# Antibody Fv design against an alphaproteobacterial DUF952 protein

The target was a DUF952 domain-containing protein from Alphaproteobacteria.

Target sequence: MRTIYKICDAAAWRDAERAAVYRGSADDARDGFIHFSTAPQLAGTLARHYAGKADLKLIAVDAAALGDRLRWEPSRGGELFPHLYGELPISAVTGVHDLATRPDGSHLVPELAP

Starting Fv, with heavy (HC) and light (LC) chains each numbered sequentially: VH: QVQLVQSGAEVKKPGASVKVSCKASGYTPSIYLMHWVRQAPGQGLEYMGWIILTSGFSNYAQKFQGRVTMTRDTSISTVYMEVRRLRSDDTAVYYCATNLFYRGVWGQGTLVTVSS VL: DIVMTQSPSSLSASVGDRVTITCRASQNVYNFLHWYQHEPGKAPKLLIYAANKLGGGVTSRFSGSGSGTDFTLTISTLQPEDFATYYCLQLLYLPGTFGGGTKVDIK

Predicted starting complex, target first:
Amino acid sequence: MRTIYKICDAAAWRDAERAAVYRGSADDARDGFIHFSTAPQLAGTLARHYAGKADLKLIAVDAAALGDRLRWEPSRGGELFPHLYGELPISAVTGVHDLATRPDGSHLVPELAP
Amino acid sequence: QVQLVQSGAEVKKPGASVKVSCKASGYTPSIYLMHWVRQAPGQGLEYMGWIILTSGFSNYAQKFQGRVTMTRDTSISTVYMEVRRLRSDDTAVYYCATNLFYRGVWGQGTLVTVSS
Amino acid sequence: DIVMTQSPSSLSASVGDRVTITCRASQNVYNFLHWYQHEPGKAPKLLIYAANKLGGGVTSRFSGSGSGTDFTLTISTLQPEDFATYYCLQLLYLPGTFGGGTKVDIK
């Protein structure tokens, strides 16, 4: 059983809590699925797509809760990433963490379960 | 291993209120969301509502809107569920649960009896 | 509100029987459908999550199928410990909704 992670604007996550569902970012909507990362993939995702961005949340999800709509598909570089085809119900969320930003714009990733 | 320990059984009169506590104890995973479910005697399971521990956001099934309030005290890892203006058909066992699917933990249940 | 309609409401069966219980959602819940077993005096027990995945420690006699609006729980070979009440639960949107239950009694 593996925890997967979504990086999300804090404001978007507050909206998701009120709605009881997260529908994805604008990029997720364009691509047709919600992008997730495993713990080892987070540093690369943050550096490539979120450098210098503040007010981020890290959303922990149990991959088992997502069933067959979670697919592991190749992305840039050929590595498999978890993609959720559909909405993320908040009932599948196991934790929410703040992502603090260092002065150089990089992020402090909290200690995560493998 | 997380355990959810609920407050003890209560006997109430119609029109009163009851507040049931649910405390997380044992080795600590983070708990994000707590659900409440009840079962009246001879009846099925009934979903009541949820609360998010970190933000305090909560909502309830339509049947319970206006009569149920859920709160939390994160300093003691405890969630509270209050039912106001009790009726005899509120007699039930009330459960808290960390989630309602894989690896969920349920409280032991709290019997609330409403009788005149 | 999402309504979950479960059938049958009760059935009588013998040890060794194959039992099938159905659940219909009033709107698409994708695979966010779970099955519970419940005995009076005990907390509910998860059997199947995400439509077709076995819960931890659950015997493979139980299986789930379906997606969208129509779901089935199957007990392949009924055992004495399986006489209980079974509930479906949707969790796509909160508040969640239980079906009305199916009581499985000894024949």

All structures and outcomes here were predicted by computer and judged at the interface, rather than measured.

## 1. LC A50→H + LC L92→V

The LC A50→H + LC L92→V mutant was a far poorer predicted binder than the starting baseline. In CDR-L2, alanine had only grazed target A64, whereas histidine lay against target A65, L66 and G67 and hydrogen-bonded to the backbone of A65 and G67. In CDR-L3, valine kept just a faint touch on target P89, and nearby LC L94 lost its packing against target I90. The histidine may have been too bulky so close to the target backbone, but its effect could not be separated from the valine's.

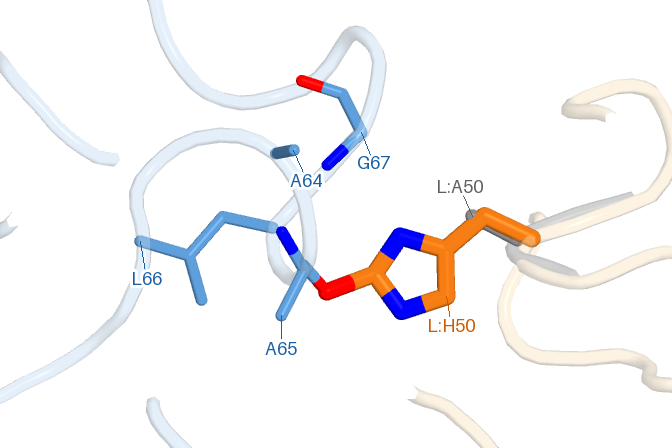
LC A50→H beside target A64, A65, L66 and G67, with the old side chain gray, the new one orange and target residues blue. Each close-up shows one of several predicted models, with close polar atoms joined by dashes; the discussion ignores those that don't recur across predictions.

## 2. HC Y32→R

HC Y32→R made the Fv much less likely to bind, by the model. This CDR-H1 tyrosine had hydrogen-bonded to target W13 and E17 while packing against E17, V93 and V96. Arginine kept the valine contacts but bonded to the backbone of target I90 and V93 instead, forming no salt bridge with E17. A flexible, charged chain was probably a poor substitute for a ring that could cover a nonpolar patch and also reach polar partners.

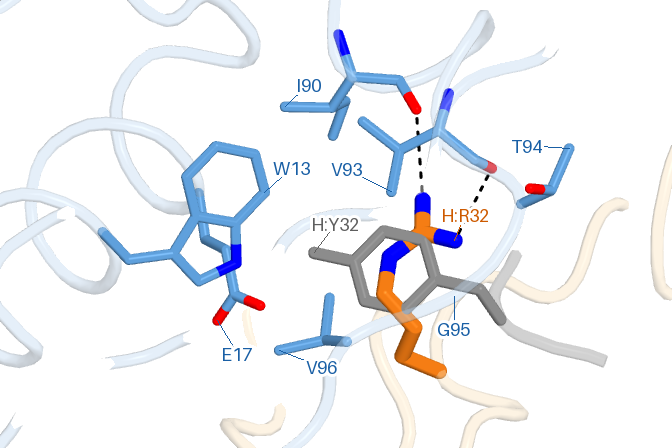
HC Y32→R with target W13, E17, I90 and V93 through V96.

## 3. LC N31→H

With LC N31→H, the Fv was about as likely to bind as the baseline, by the model. The CDR-L1 asparagine had only skimmed target L66 through R69. Histidine packed against target G67 and D68 and hydrogen-bonded to D68. A new hydrogen bond often does little more than replace one to water, which may explain the lack of benefit. The mutation was not kept.

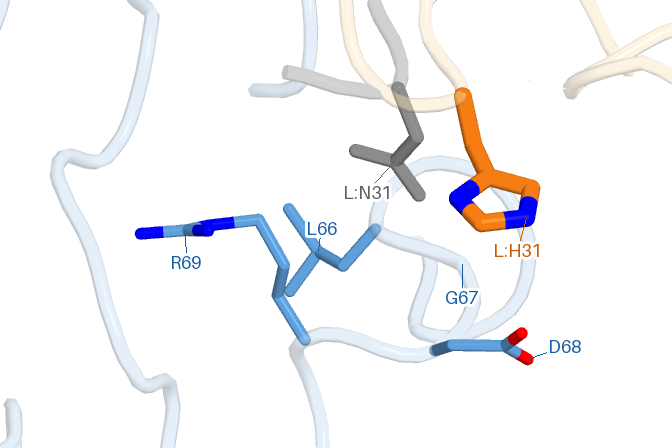
LC N31→H next to target L66, G67, D68 and R69.

## 4. HC Y32→D + HC F101→L

Combining HC Y32→D + HC F101→L gave a poorer predicted binder. Aspartate gave up the tyrosine's hydrogen bonds and packing, and put a negative charge near target E17. In CDR-H3, phenylalanine had rested on target A65 and A92, while leucine shifted to S91 and A92. New hydrogen bonds from LC N31 and LC Y49 did not make up the difference. Losing the tyrosine and adding charge repulsion was a plausible cause, although the leucine may have contributed.

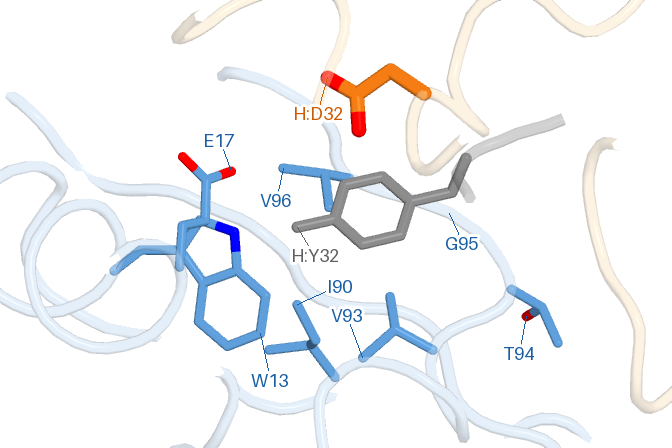
HC Y32→D with target W13, E17, I90 and V93 through V96.

## 5. HC Y102→R + HC R103→Y

Swapping neighbors in CDR-H3, HC Y102→R + HC R103→Y, left an equally good predicted binder, or nearly so. HC 102 traded marginal contact with target D62 and A64 for marginal contact with M1. At HC 103, tyrosine leaned on target M1 as arginine had, suggesting that this contact did not depend on charge. The baseline stayed as it was.

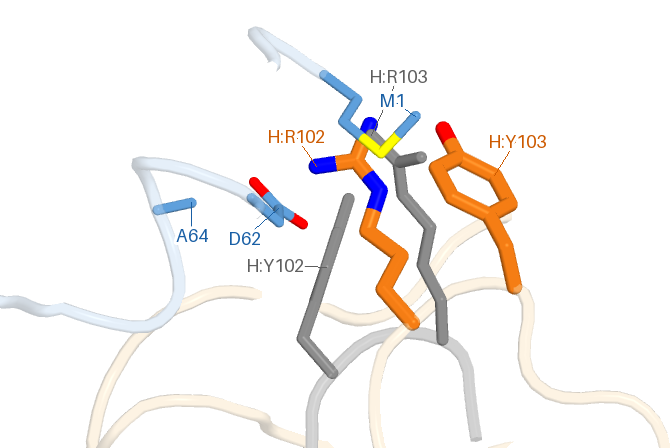
HC Y102→R + HC R103→Y near target M1, D62 and A64.

## 6. LC L91→F

The LC L91→F mutant was less likely to bind, by the model. The backbone hydrogen bond from this CDR-L3 position to target S91 survived, and the ring added packing against that serine. HC W50 gained contact with target I90 and S91, while LC L94 came away from I90. The larger side chain may have disturbed the fit around this short target helix, though the contacts gave no clear explanation.

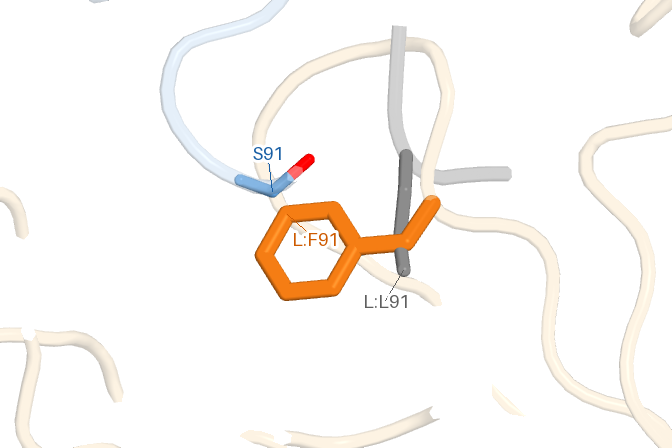
LC L91→F beside target S91.

## 7. HC Y102→E

HC Y102→E yielded a better predicted binder and became the baseline. The tyrosine had barely reached target D62 and A64, and glutamate made no lasting contact with the target at all. Direct contacts therefore did not account for the gain. An indirect effect on the shape or charge of CDR-H3 was possible.

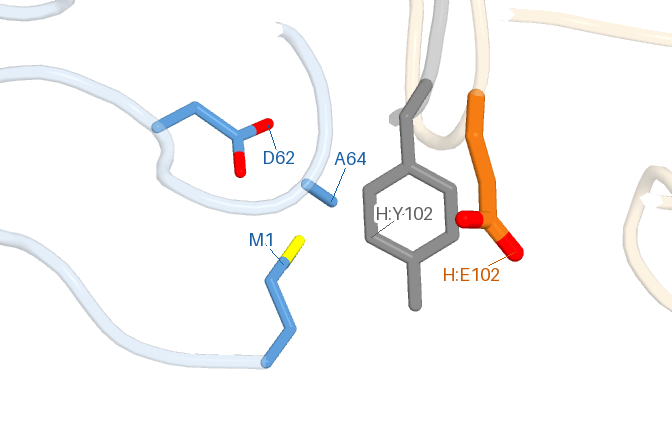
HC Y102→E near target M1, D62 and A64.

## 8. LC Y93→F

By the model, LC Y93→F left the Fv less likely to bind than the new baseline. The CDR-L3 tyrosine had packed against target V21 and hydrogen-bonded to E87. Phenylalanine, which lacks only the hydroxyl, held neither contact. The hydroxyl's bond to the carboxylate probably also kept the ring seated on the valine.

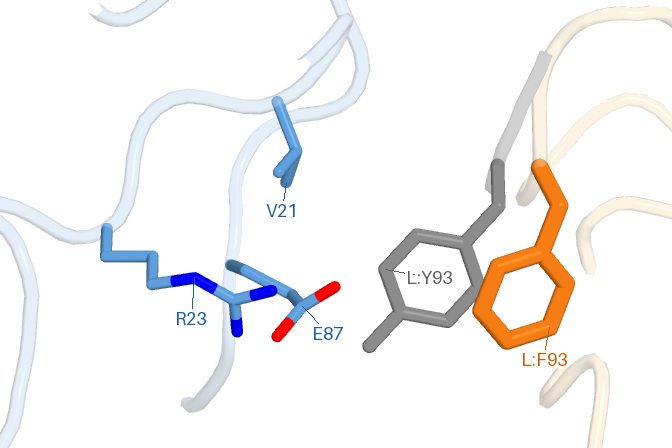
LC Y93→F with target V21, R23 and E87.

## 9. HC S30→T

The HC S30→T mutant was neither a better nor a poorer predicted binder to any clear degree. Serine and threonine both just brushed target T94 from CDR-H1, so the extra methyl group apparently found nothing useful to pack against. Serine was retained.

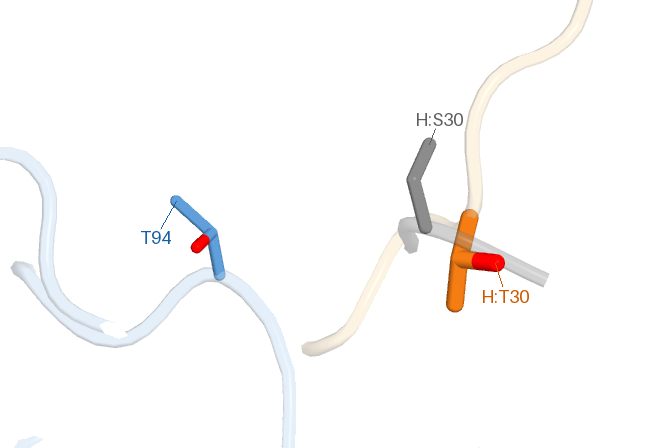
HC S30→T beside target T94.

## 10. HC Y32→P

A far poorer predicted binder resulted from HC Y32→P. Proline still touched target V93 and T94, but it lost the packing against E17 and V96 and the hydrogen bonds to W13 and E17. It may also have constrained the CDR-H1 backbone. Like arginine and aspartate before it, proline seemed unable to bridge the target's W13/E17 helix and the strand carrying V96 as tyrosine did.

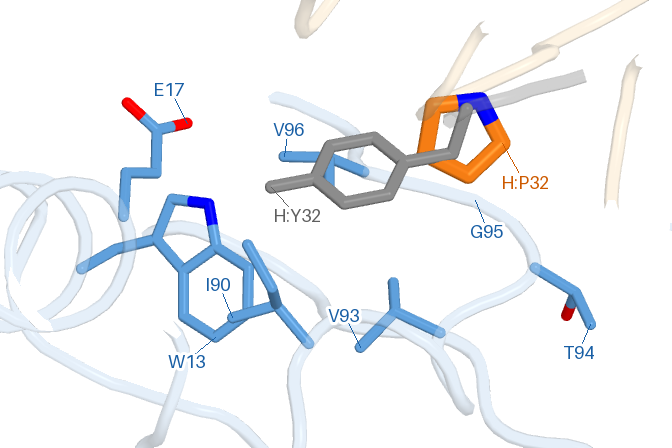
HC Y32→P with target W13, E17, I90 and V93 through V96.

## 11. LC N31→L + LC N52→H

The double mutant LC N31→L + LC N52→H was much less likely to bind, by the model. In this baseline, LC N31 had hydrogen-bonded to the backbone of target L66 and packed against R69, while LC N52 in CDR-L2 had bonded to target D68. Leucine, whose side chain cannot hydrogen-bond, touched only target G67, and histidine made no steady contact. Together the mutations removed polar links to this part of the target, which likely explained the drop.

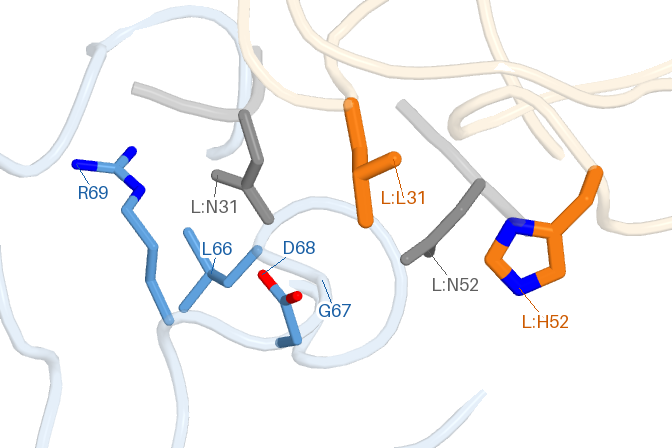
LC N31→L + LC N52→H along target L66, G67, D68 and R69.

## 12. HC F101→Y + LC Y30→D

HC F101→Y + LC Y30→D made the Fv more likely to bind, by the model, and both mutations entered the baseline. At HC 101, tyrosine kept the ring's packing against target D62 and A65 and added A92. In CDR-L1, LC Y30 had lain across target R69, G86 and E87. Aspartate gave up the G86 and E87 contacts but formed a salt bridge with R69. Charge pairing and fuller ring packing could each have helped, and neither mutation was tested alone.

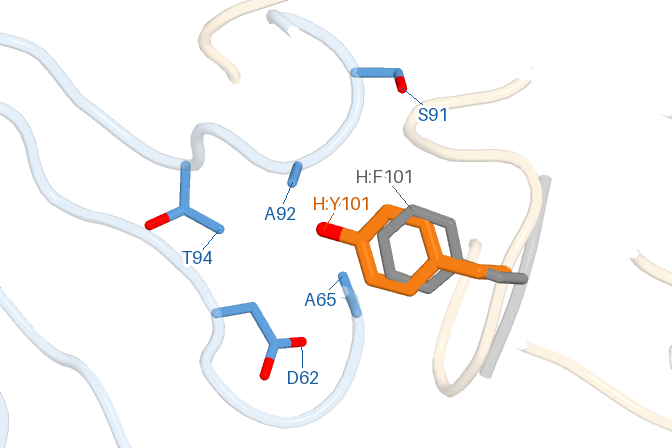
HC F101→Y among target D62, A65, S91, A92 and T94.

## 13. LC D30→E + LC A50→Q

Next, LC D30→E + LC A50→Q produced a much poorer predicted binder. Glutamate preserved the salt bridge to target R69. Glutamine, in place of an alanine that had scarcely met the target, pressed against target A65 and bonded to its backbone. Elsewhere, contacts were lost between HC Y101 and target A92, LC N31 and target L66, and LC F32 and target P89, although HC W50 and LC L94 gained some. As in mutant 1, a larger residue at LC 50 may have displaced the interface, but the longer acid could also have played a part.

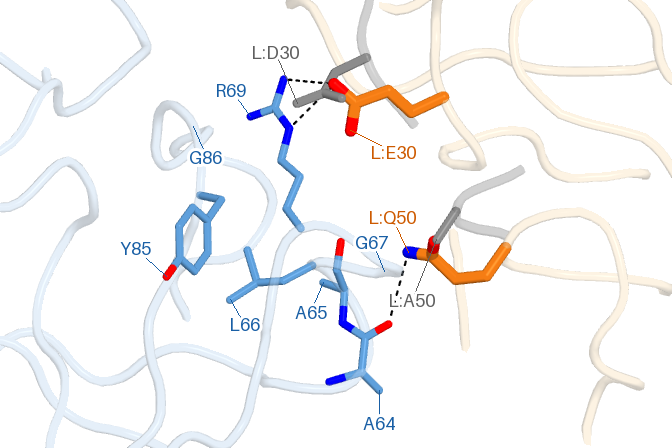
LC A50→Q + LC D30→E with target A64 through G67, R69, Y85 and G86.

## 14. HC N99→L + LC L92→M

The HC N99→L + LC L92→M mutant was a better predicted binder and replaced the baseline. Neither residue at HC 99, in CDR-H3, made steady contact with the target, so any effect there was presumably indirect. At LC 92, leucine had packed against target P89, and the longer, more flexible methionine reached E87 as well. HC W50 also gained packing against target I90. The broader packing may have helped, though the credit could not be divided between the mutations.

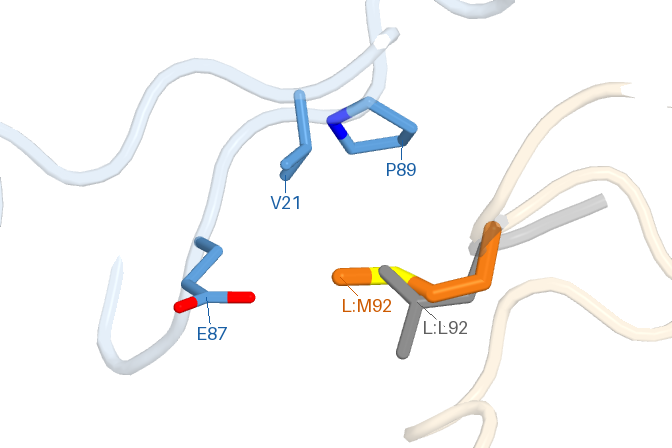
LC L92→M with target V21, E87 and P89.

## 15. LC L91→E + LC L94→E

With LC L91→E + LC L94→E, the Fv became far less likely to bind, by the model. LC 91 lost its backbone hydrogen bond to target S91. Glutamate at LC 94 stayed on target A20 and bonded to the side chain and backbone of S91, but gave up the leucine's packing against I90. Farther off, LC N31, N52 and K53 lost contacts with target R69, D68 and G67, respectively. Placing charges against a largely nonpolar patch probably cost more than the new hydrogen bonds returned.

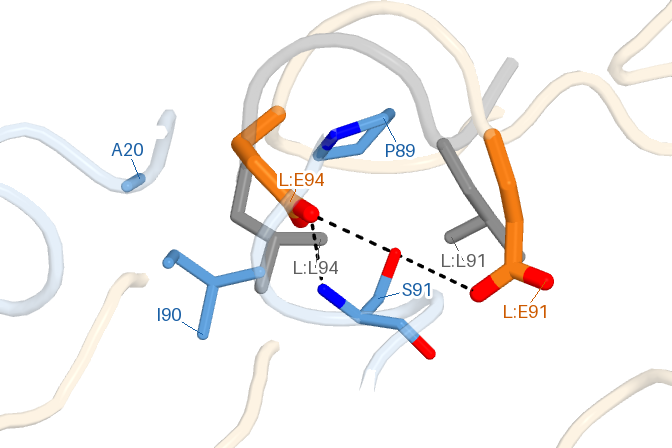
LC L94→E + LC L91→E around target A20, P89, I90 and S91.

## 16. LC N31→L + LC L94→Y

LC N31→L + LC L94→Y gave a poorer predicted binder than the baseline. Leucine at LC 31 packed against target D68 and R69 but again lacked the hydrogen bond to the L66 backbone. Tyrosine at LC 94 kept target A20 and lost I90, and neighboring LC Y93 slipped off target V21. Either the missing polar link or a poor fit of the larger ring could have been responsible.

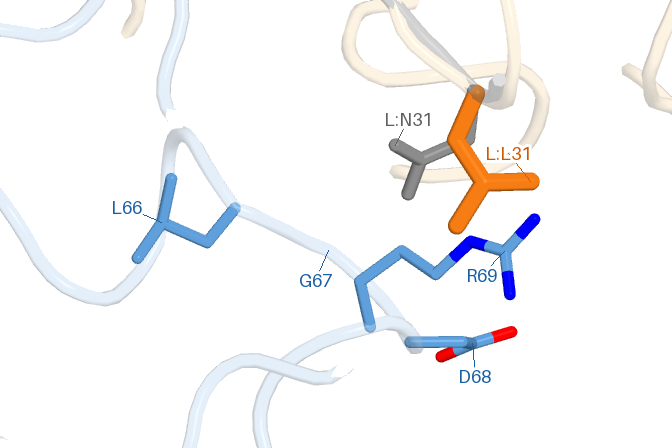
LC N31→L next to target L66, G67, D68 and R69.

## The final design

Mutant 14 was the best design overall and a far better predicted binder than the starting Fv, with a confidently modelled interface. It carried HC N99→L + HC F101→Y + HC Y102→E + LC Y30→D + LC L92→M.

Final sequence: VH: QVQLVQSGAEVKKPGASVKVSCKASGYTPSIYLMHWVRQAPGQGLEYMGWIILTSGFSNYAQKFQGRVTMTRDTSISTVYMEVRRLRSDDTAVYYCATLLYERGVWGQGTLVTVSS VL: DIVMTQSPSSLSASVGDRVTITCRASQNVDNFLHWYQHEPGKAPKLLIYAANKLGGGVTSRFSGSGSGTDFTLTISTLQPEDFATYYCLQLMYLPGTFGGGTKVDIK

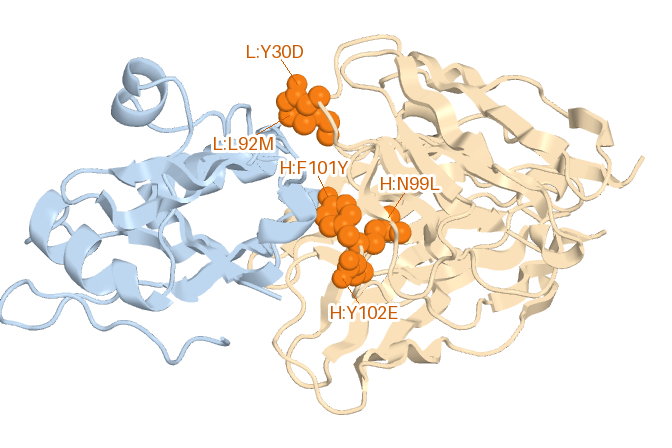
The final complex, with the target pale blue, the Fv pale orange and side chains that differ from the start shown as orange spheres.

## What the predictions favored

The clearest preferences were for tyrosine at HC 32, bonding to target W13 and E17 while covering V93 through V96, and at LC 93, bonding to target E87 and resting on V21. Around them, the models placed HC L33, HC W50 and LC L94 on the nonpolar patch at target A20 and I90, and HC I52, S55 and F57 along target E17 and R18. The best design also had an aromatic ring at HC 101 over target A65 and A92, leucine at LC 91 and methionine at LC 92.

Along target L66 through R69, the predictions favored polar partners: aspartate at LC 30 for R69, a hydrogen-bonding residue at LC 31, and LC N52 and K53 facing D68. Away from direct contact, glutamate at HC 102 helped for reasons the contacts did not reveal.

The predictions argued against replacing HC Y32 or LC Y93, or putting phenylalanine at LC 91. On the weaker evidence of paired mutations, they also disfavored enlarging LC A50, leucine at LC 31, acids at LC 91 and 94, and tyrosine at LC 94. New hydrogen bonds alone were a poor guide, since several mutants gained them and were still less likely to bind, by the model.